Interviewer: The target is Ferredoxin-4 from Rhodobacter capsulatus: MDKATLTFTDVSITVNVPTGTRIIEMSEKVGSGITYGCREGECGTCMTHILEGSENLSEPTALEMRVLEENLGGKDDRLACQCRVLGGAVKVRPA

The starting minibinder is: SNNVERKIIITIILIIRTQIMIEETQAMIRETNRIIRQRPSKKSKRRLELLKKIVHKLFKIKREFIKELKRLQKQ

Backbone model:
């Protein structure tokens, strides 16, 4: 199974994860400030800024794009509960 | 009108202040997780859960101010 690296810069921790791992799954393990409220991609609490490697992430659904817009998310913001790391290297922090 | 512009500015300030509160609470979450990792306790775990609920509520408050901002900008 292919692996990717995921860095949480707010805690300065990098982990190796299987491809397809959701960002929120690792944020809890590493103790990042990225948290969730609903887990359904509705509330925006897990909004995350992608510092590096946005090309290595799953494509947002129309729902995710709508929730990001409703929460003033920019082009490099994603919902950690919906966003999967597909390969390469990704760096994130809370948005 | 001048009144609408003032309301827009106030609403932006409220969004910014709420974002600062979110960031401060997220820092408390990180520190609480650090404490739990070194010496877990029921008190520190309860504090973590409270802080997560506070962040969730702050995001809801921020979203309400964002809705108001968009309403004002349509006038």
């Amino acid at each position: 199974m292919d692996k990717a690296t995921l860095t949480f810069t707010d805690v300065s921790i990098t982990v190796n994860v299987p491809t397809g791992t959701r960002i929120i799954e690792m944020s809890e393990k590493v103790g990042s400030g990225i948290t969730y409220g609903c887990r359904e991609g509705e509330c925006g609490t897990c909004m995350t800024h992608i510092l590096e490697g946005s090309e290595n992430l799953s494509e947002p659904t129309a729902l995710e794009m709508r929730v990001l817009e409703e929460n003033l998310g920019g082009k490099d913001d994603r919902l950690a509960c919906q966003c999967r790391v597909l390969g390469g290297a990704v760096k994130v922090r809370p948005a | 009108s001048n009144n609408v512009e003032r309301k827009i500015i106030i609403t932006i300030i409220l969004i910014i202040r709420t974002q600062i509160m979110i960031e401060e609470t997220q820092a408390m979450i990180r520190e609480t997780n650090r404490i739990i990792r070194q010496r877990p306790s029921k008190k520190s775990k309860r504090r973590l859960e409270l802080l997560k609920k506070i962040v969730h509520k702050l995001f809801k408050i921020k979203r309400e101010f964002i809705k108001e901002l968009k309403r004002l900008q349509k006038q």

Designer: All structures and outcomes here come from computational predictions assessed at the interface, not from measurements.

Interviewer: What does R30V+F59V do to the binder?

Designer: It ranks better and becomes the best design so far. On helix 1, V30 gives up arginine's salt bridge to target D10, keeps V11 and adds S32. On helix 2, V59 keeps target T45 but leaves G44. Compact side chains may fit more easily here, though the credit cannot be divided.

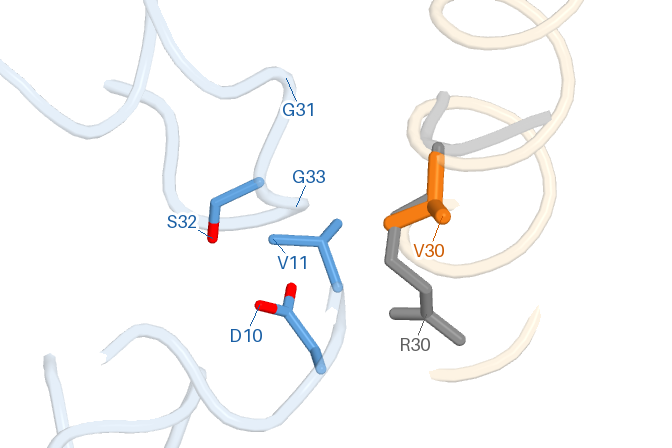
R30V beside target D10, V11 and S32, with the old side chain gray, the new one orange and target residues blue. Only one of the repeated predictions is pictured each time, with dashes for its possible hydrogen bonds; some don't hold up in repeat predictions, and the text doesn't count them.

Interviewer: Building on that, what about I29D+I66Y?

Designer: Predicted binding is far weaker, and no reliable pose emerges. Binder I29 had rested against target T35, and I66 against N71 and L72. Burying a charge or crowding in a ring could each be responsible.

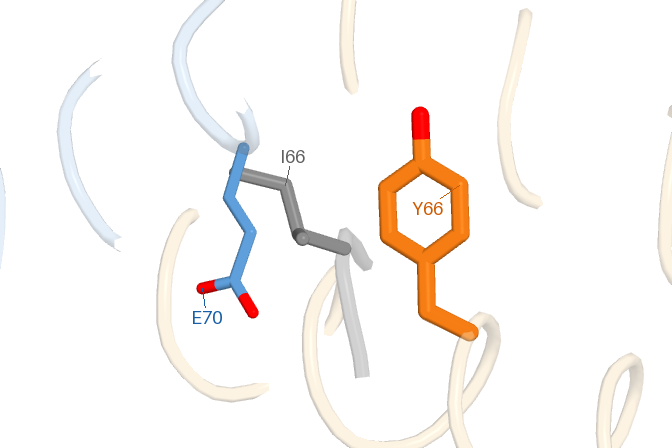
I66Y near target E70, with the binders superimposed.

Interviewer: And H56F+I66Q?

Designer: That design ranks lower. Phenylalanine cannot make histidine's hydrogen bond to target T45, and it trades C43 for C38. Binder Q66 keeps target L72 but loses N71. Backbone hydrogen bonds from binder Q19, R37 and R63 also disappear, so the cost may be spread widely.

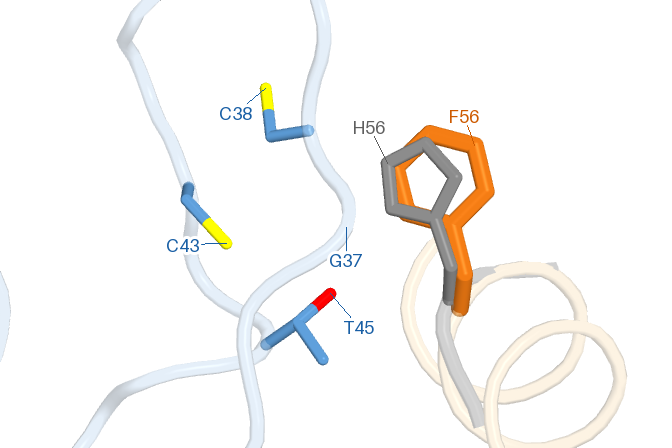
H56F among target G37, C38, C43 and T45.

Interviewer: How does V30R+V55L+V59F fare?

Designer: It ranks far worse, and the binder sits differently. R30 now bonds to the backbone of target G44, while F59 moves to target G37, C38 and C43. Binder L55, like the valine before it, only grazes the surface. The combined bulk may disfavor the earlier pose.

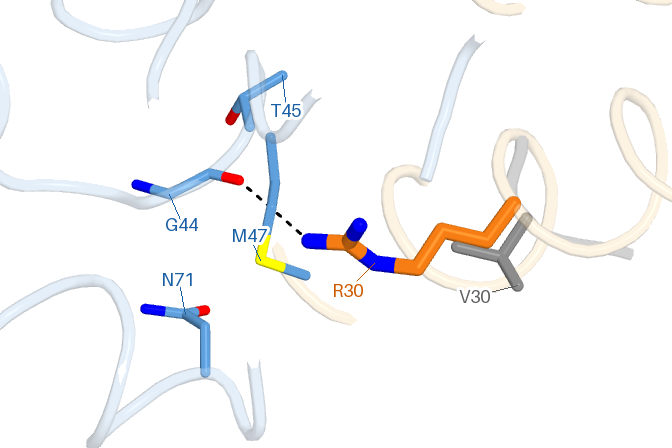
V30R near target G44, T45, M47 and N71, with the binders superimposed.

Interviewer: What happens with N3R+V30R?

Designer: It underperforms in silico. R30 regains the salt bridge to target D10 but loses S32, and binder H56 slips off target C43. Position 3 makes no lasting contact either way, so I infer that valine suits position 30 better, despite arginine's charge pairing.

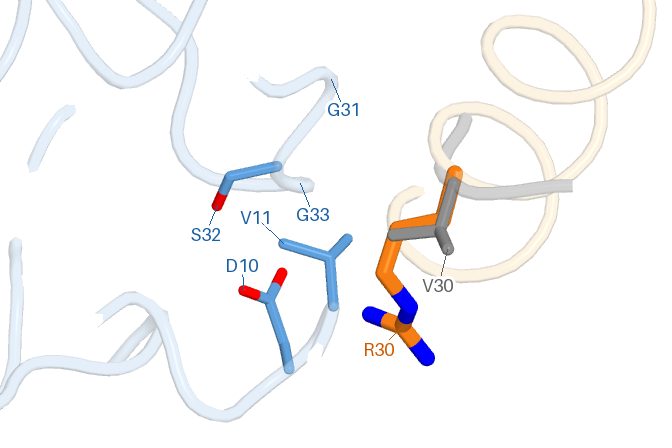
V30R beside target D10, V11 and S32.

Interviewer: And V30R+V59Y?

Designer: Predicted binding is weaker. R30 reaches target D10 while keeping V11 and S32, and Y59 spreads across target G44, T45 and M47. However, binder R63 loses its bond to the backbone of target E42. Touching more surface need not mean fitting it better.

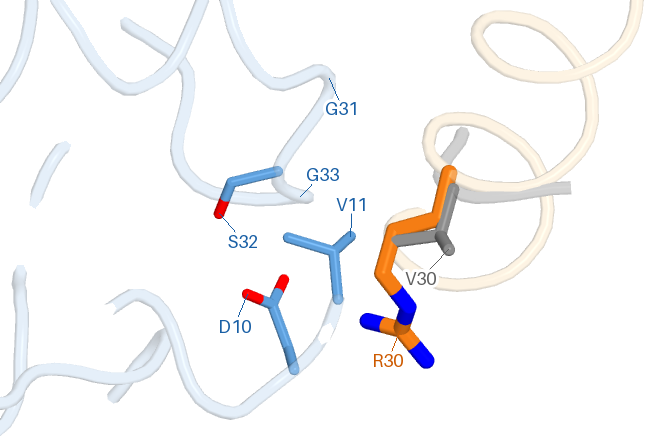
V30R with target D10, V11 and G31 through G33.

Interviewer: What about L14K+I20M+K62R?

Designer: This ranks slightly higher, and all three substitutions carry forward. Where K62 only brushed target M47 and N71, R62 hydrogen-bonds to the N71 backbone, plausibly helped by arginine's longer reach. Binder positions 14 and 20 have no stable target contact, but their contribution cannot be excluded.

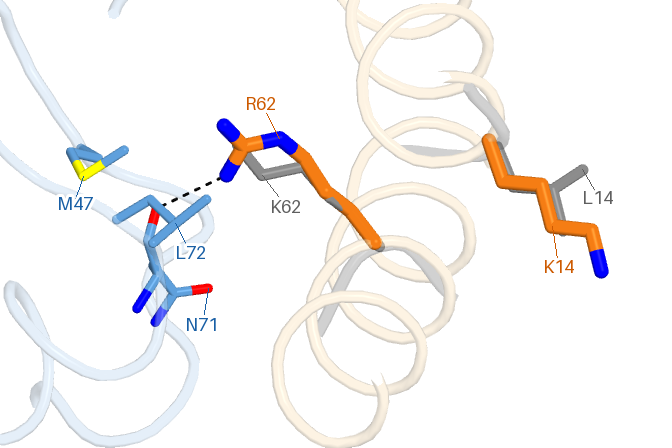
K62R and L14K, shown with target M47, N71 and L72.

Interviewer: From there, V59F+R62K?

Designer: The ranking is essentially unchanged. F59 adds target G44, K62 gives up the bond to target N71, and binder H56 touches target T45 without hydrogen-bonding. Gains and losses may cancel, and phenylalanine seems tolerable at 59. The best design so far stays.

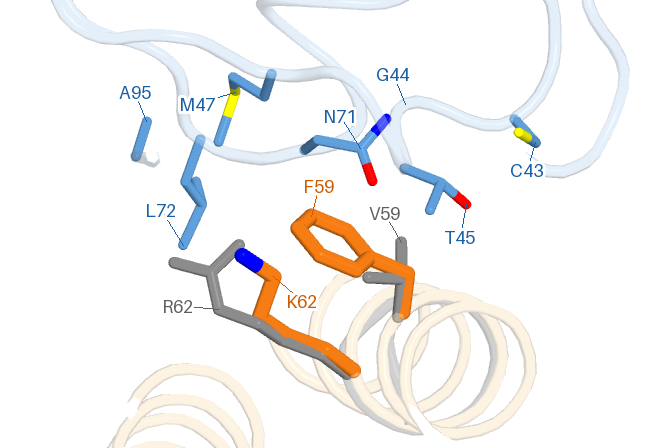
V59F and R62K near target G44, T45, M47 and N71.

Interviewer: How about V30I+R62K?

Designer: It ranks worse. The larger I30 keeps target V11 but exchanges S32 for D10 and G33, and K62 again lacks the backbone bond. Binder R63 gains a salt bridge to target E70, apparently without compensating. Size may matter at 30 as well as hydrophobicity.

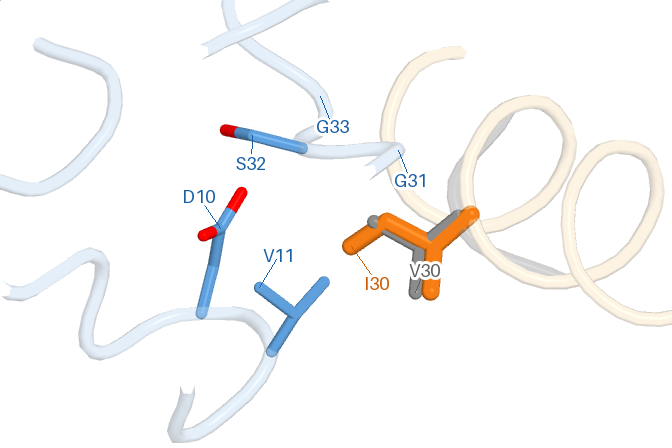
V30I beside target D10, V11, S32 and G33.

Interviewer: What does R37M+R63K+E64K do?

Designer: Predicted binding holds about level, and the design is not kept. M37 still touches target V30 but cannot bond to the K29 and V30 backbone. K63 swaps backbone bonds at target E42 and C43 for a salt bridge with E70, which may offset the losses. Binder position 64 stays out of steady contact.

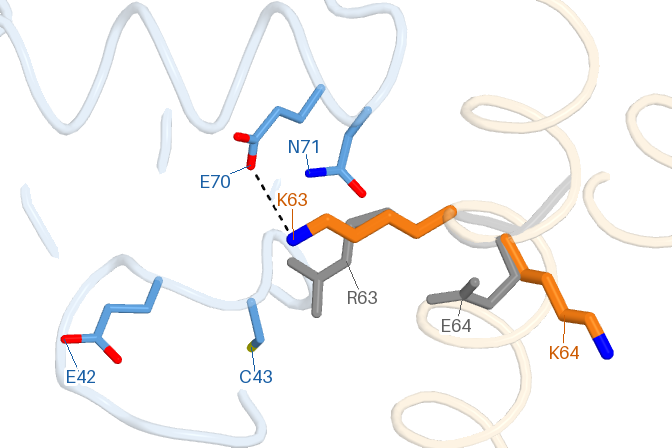
R63K and E64K, shown with target E42, C43 and E70.

Interviewer: And H56Y+R62I?

Designer: That pair ranks lower. Y56 retains target G37 and C43 but loses the T45 hydrogen bond, while nonpolar I62 no longer engages target N71. Either missing polar contact could matter.

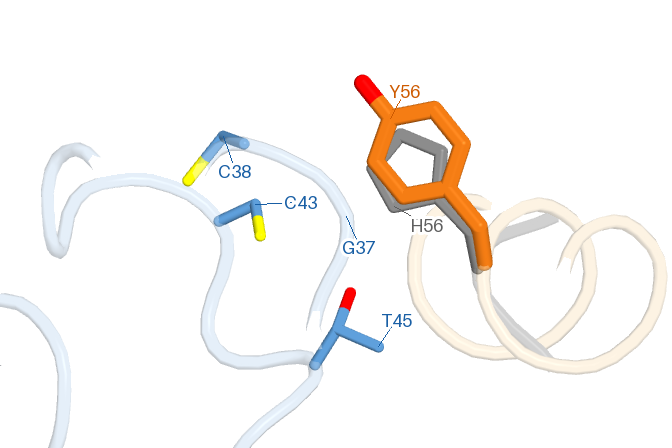
H56Y among target G37, C43 and T45.

Interviewer: What about R37A+H56N?

Designer: It underperforms in silico. N56 preserves the hydrogen bond to target T45 but loses C43, and the short A37 drops away from the target. Binder R62 and R63 also lose backbone bonds. Histidine may be useful because it combines bonding with a ring's packing, although this pair does not isolate that.

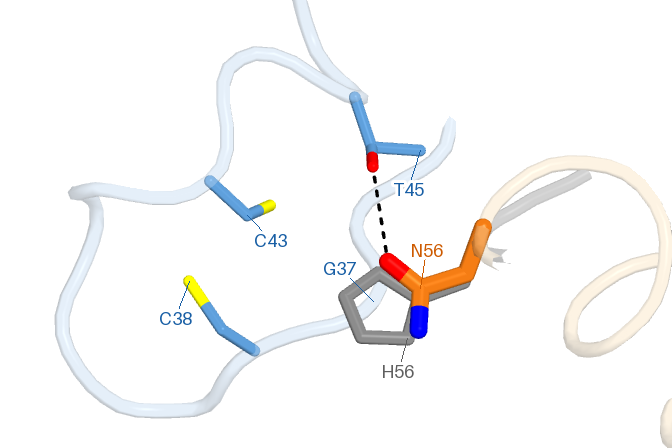
H56N among target G37, C43 and T45.

Interviewer: Suppose V30R+V59F restores both starting residues?

Designer: Predicted binding is slightly weaker. The salt bridge to target D10 and the contact with G44 return, but binder R37 loses its hydrogen bond to target V30, as does H56 to target T45. The larger side chains may subtly disturb their neighbors.

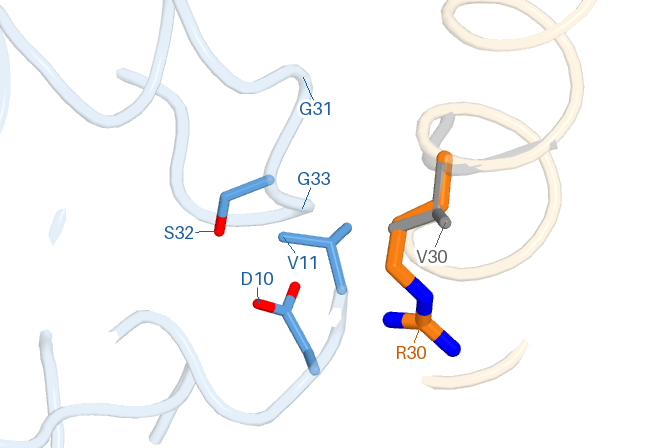
V30R near target D10, V11 and S32.

Interviewer: How does R17I+R62K compare?

Designer: It ranks worse. Position 17 has no persistent contact before or after, while K62 forfeits the bond to target N71. Binder R63 trades its bond to target E42 for a salt bridge with E70. Since R62K also appears in a design that holds level, the contacts do not fully explain this.

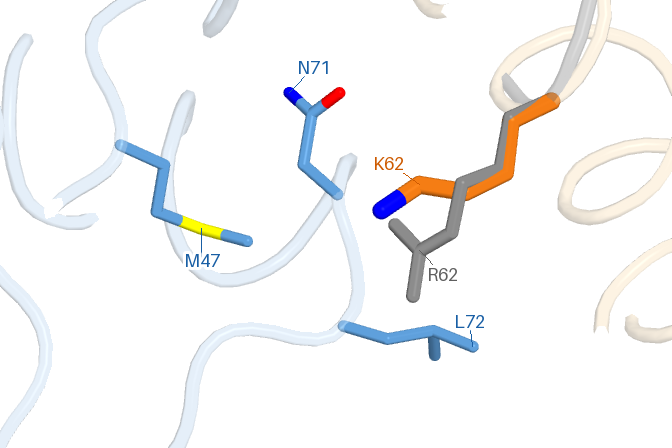
R62K beside target M47, N71 and L72.

Interviewer: And R37Y+R63W?

Designer: Predicted binding is much weaker. Both arginines' backbone bonds vanish: Y37 finds no steady partner, and W63 lies against target E70. Binder R62 and K70 also lose their bonds to target N71 and E69, respectively. A bulky, uncharged ring at 63 may disrupt this acidic region's polar network.

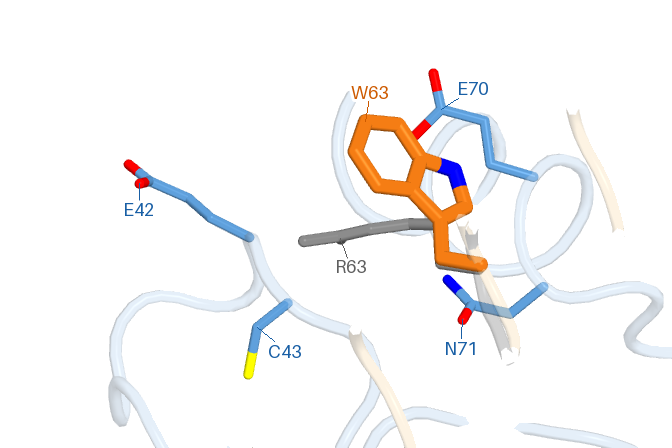
R63W near target E42, C43, E70 and N71.

Interviewer: What comes of I15V+Q19M+I66S?

Designer: It ranks about the same and is not carried forward. M19 loses the backbone bond to target A95, S66 keeps target L72 but not N71, and V15 just skims L72. New contacts, including binder R63's salt bridge to target E70, may compensate.

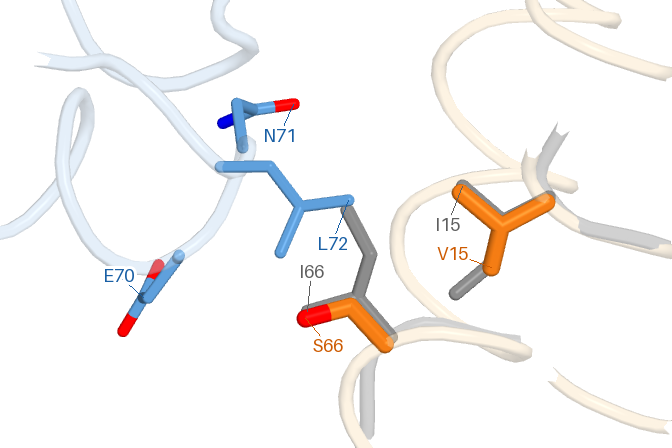
I66S and I15V beside target E70, N71 and L72.

Interviewer: What about K52N+V55D+I66N?

Designer: This ranks far lower, with no trustworthy placement of the binder. K52 had leaned on target T35, V55 had lain near T35 and T45, and I66 had covered N71 and L72. An aspartate at 55 may be costly to shield from water, but the cause is uncertain.

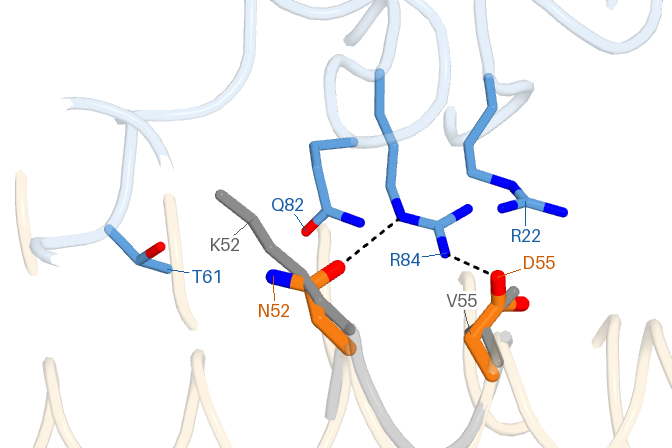
V55D and K52N with target R22, T61, Q82 and R84, with the binders superimposed.

Interviewer: And Q19Y+R37Y+R63I?

Designer: It underperforms in silico and adopts another pose. Y19 has no stable contact, Y37 grazes target E42, and I63 lands on target V11. The replaced residues all bonded to the target's backbone, so together they may help set the orientation.

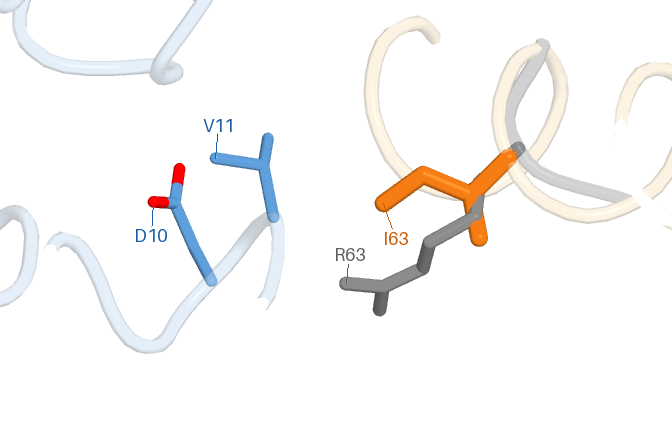
R63I near target D10 and V11, with the binders superimposed.

Interviewer: How does E49K+K60M do?

Designer: It ranks slightly better and becomes the best design so far. Neither position had a steady contact, and now M60 merely brushes target C43. Binder V55 settles against target T35 and R63 gains a salt bridge to target E70, while R37 loses its bond to target K29. The benefit may be indirect.

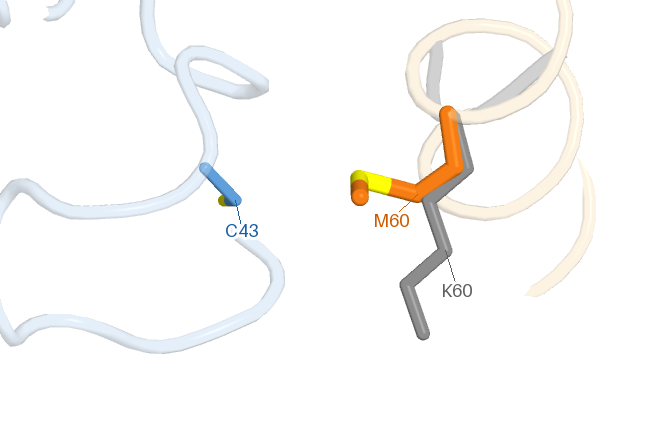
K60M beside target C43.

Interviewer: Which design is best overall?

Designer: The one carrying L14K+I20M+R30V+E49K+F59V+K60M+K62R. It ranks far better than the start, and its interface is predicted with confidence. Its sequence is: SNNVERKIIITIIKIIRTQMMIEETQAMIVETNRIIRQRPSKKSKRRLKLLKKIVHKLVMIRREFIKELKRLQKQ

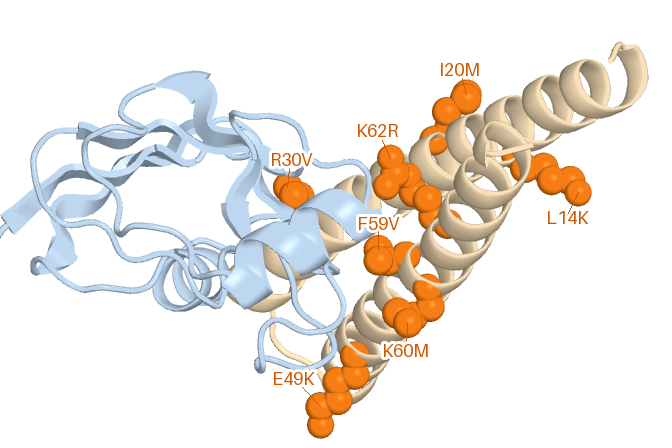
The final complex, with the target pale blue, the binder pale orange and side chains that differ from the start as orange spheres.

Interviewer: What does this target want from a binder?

Designer: On helix 1, the predictions favor a compact valine at 30 against target V11 and S32, flanked by binder Q26 and N33. On helix 2, they favor histidine at 56, fitting against target G37 and C43 while bonding to T45. Valines at 55 and 59 cover target T35 and T45, although phenylalanine can be tolerated at 59.

Farther along, they favor positively charged hydrogen-bond donors: R62 for the backbone of target N71, R63 for the backbone of E42 and C43 and the charge of E70, and K70 for the backbone of E69. Binder I66 adds packing around target L72, though serine there can be accommodated.

Designs rank lower when they enlarge position 30, replace H56, put aspartate at 29 or 55, or make 63 hydrophobic. Each of those substitutions comes paired with others, so treat them as predicted tendencies to avoid.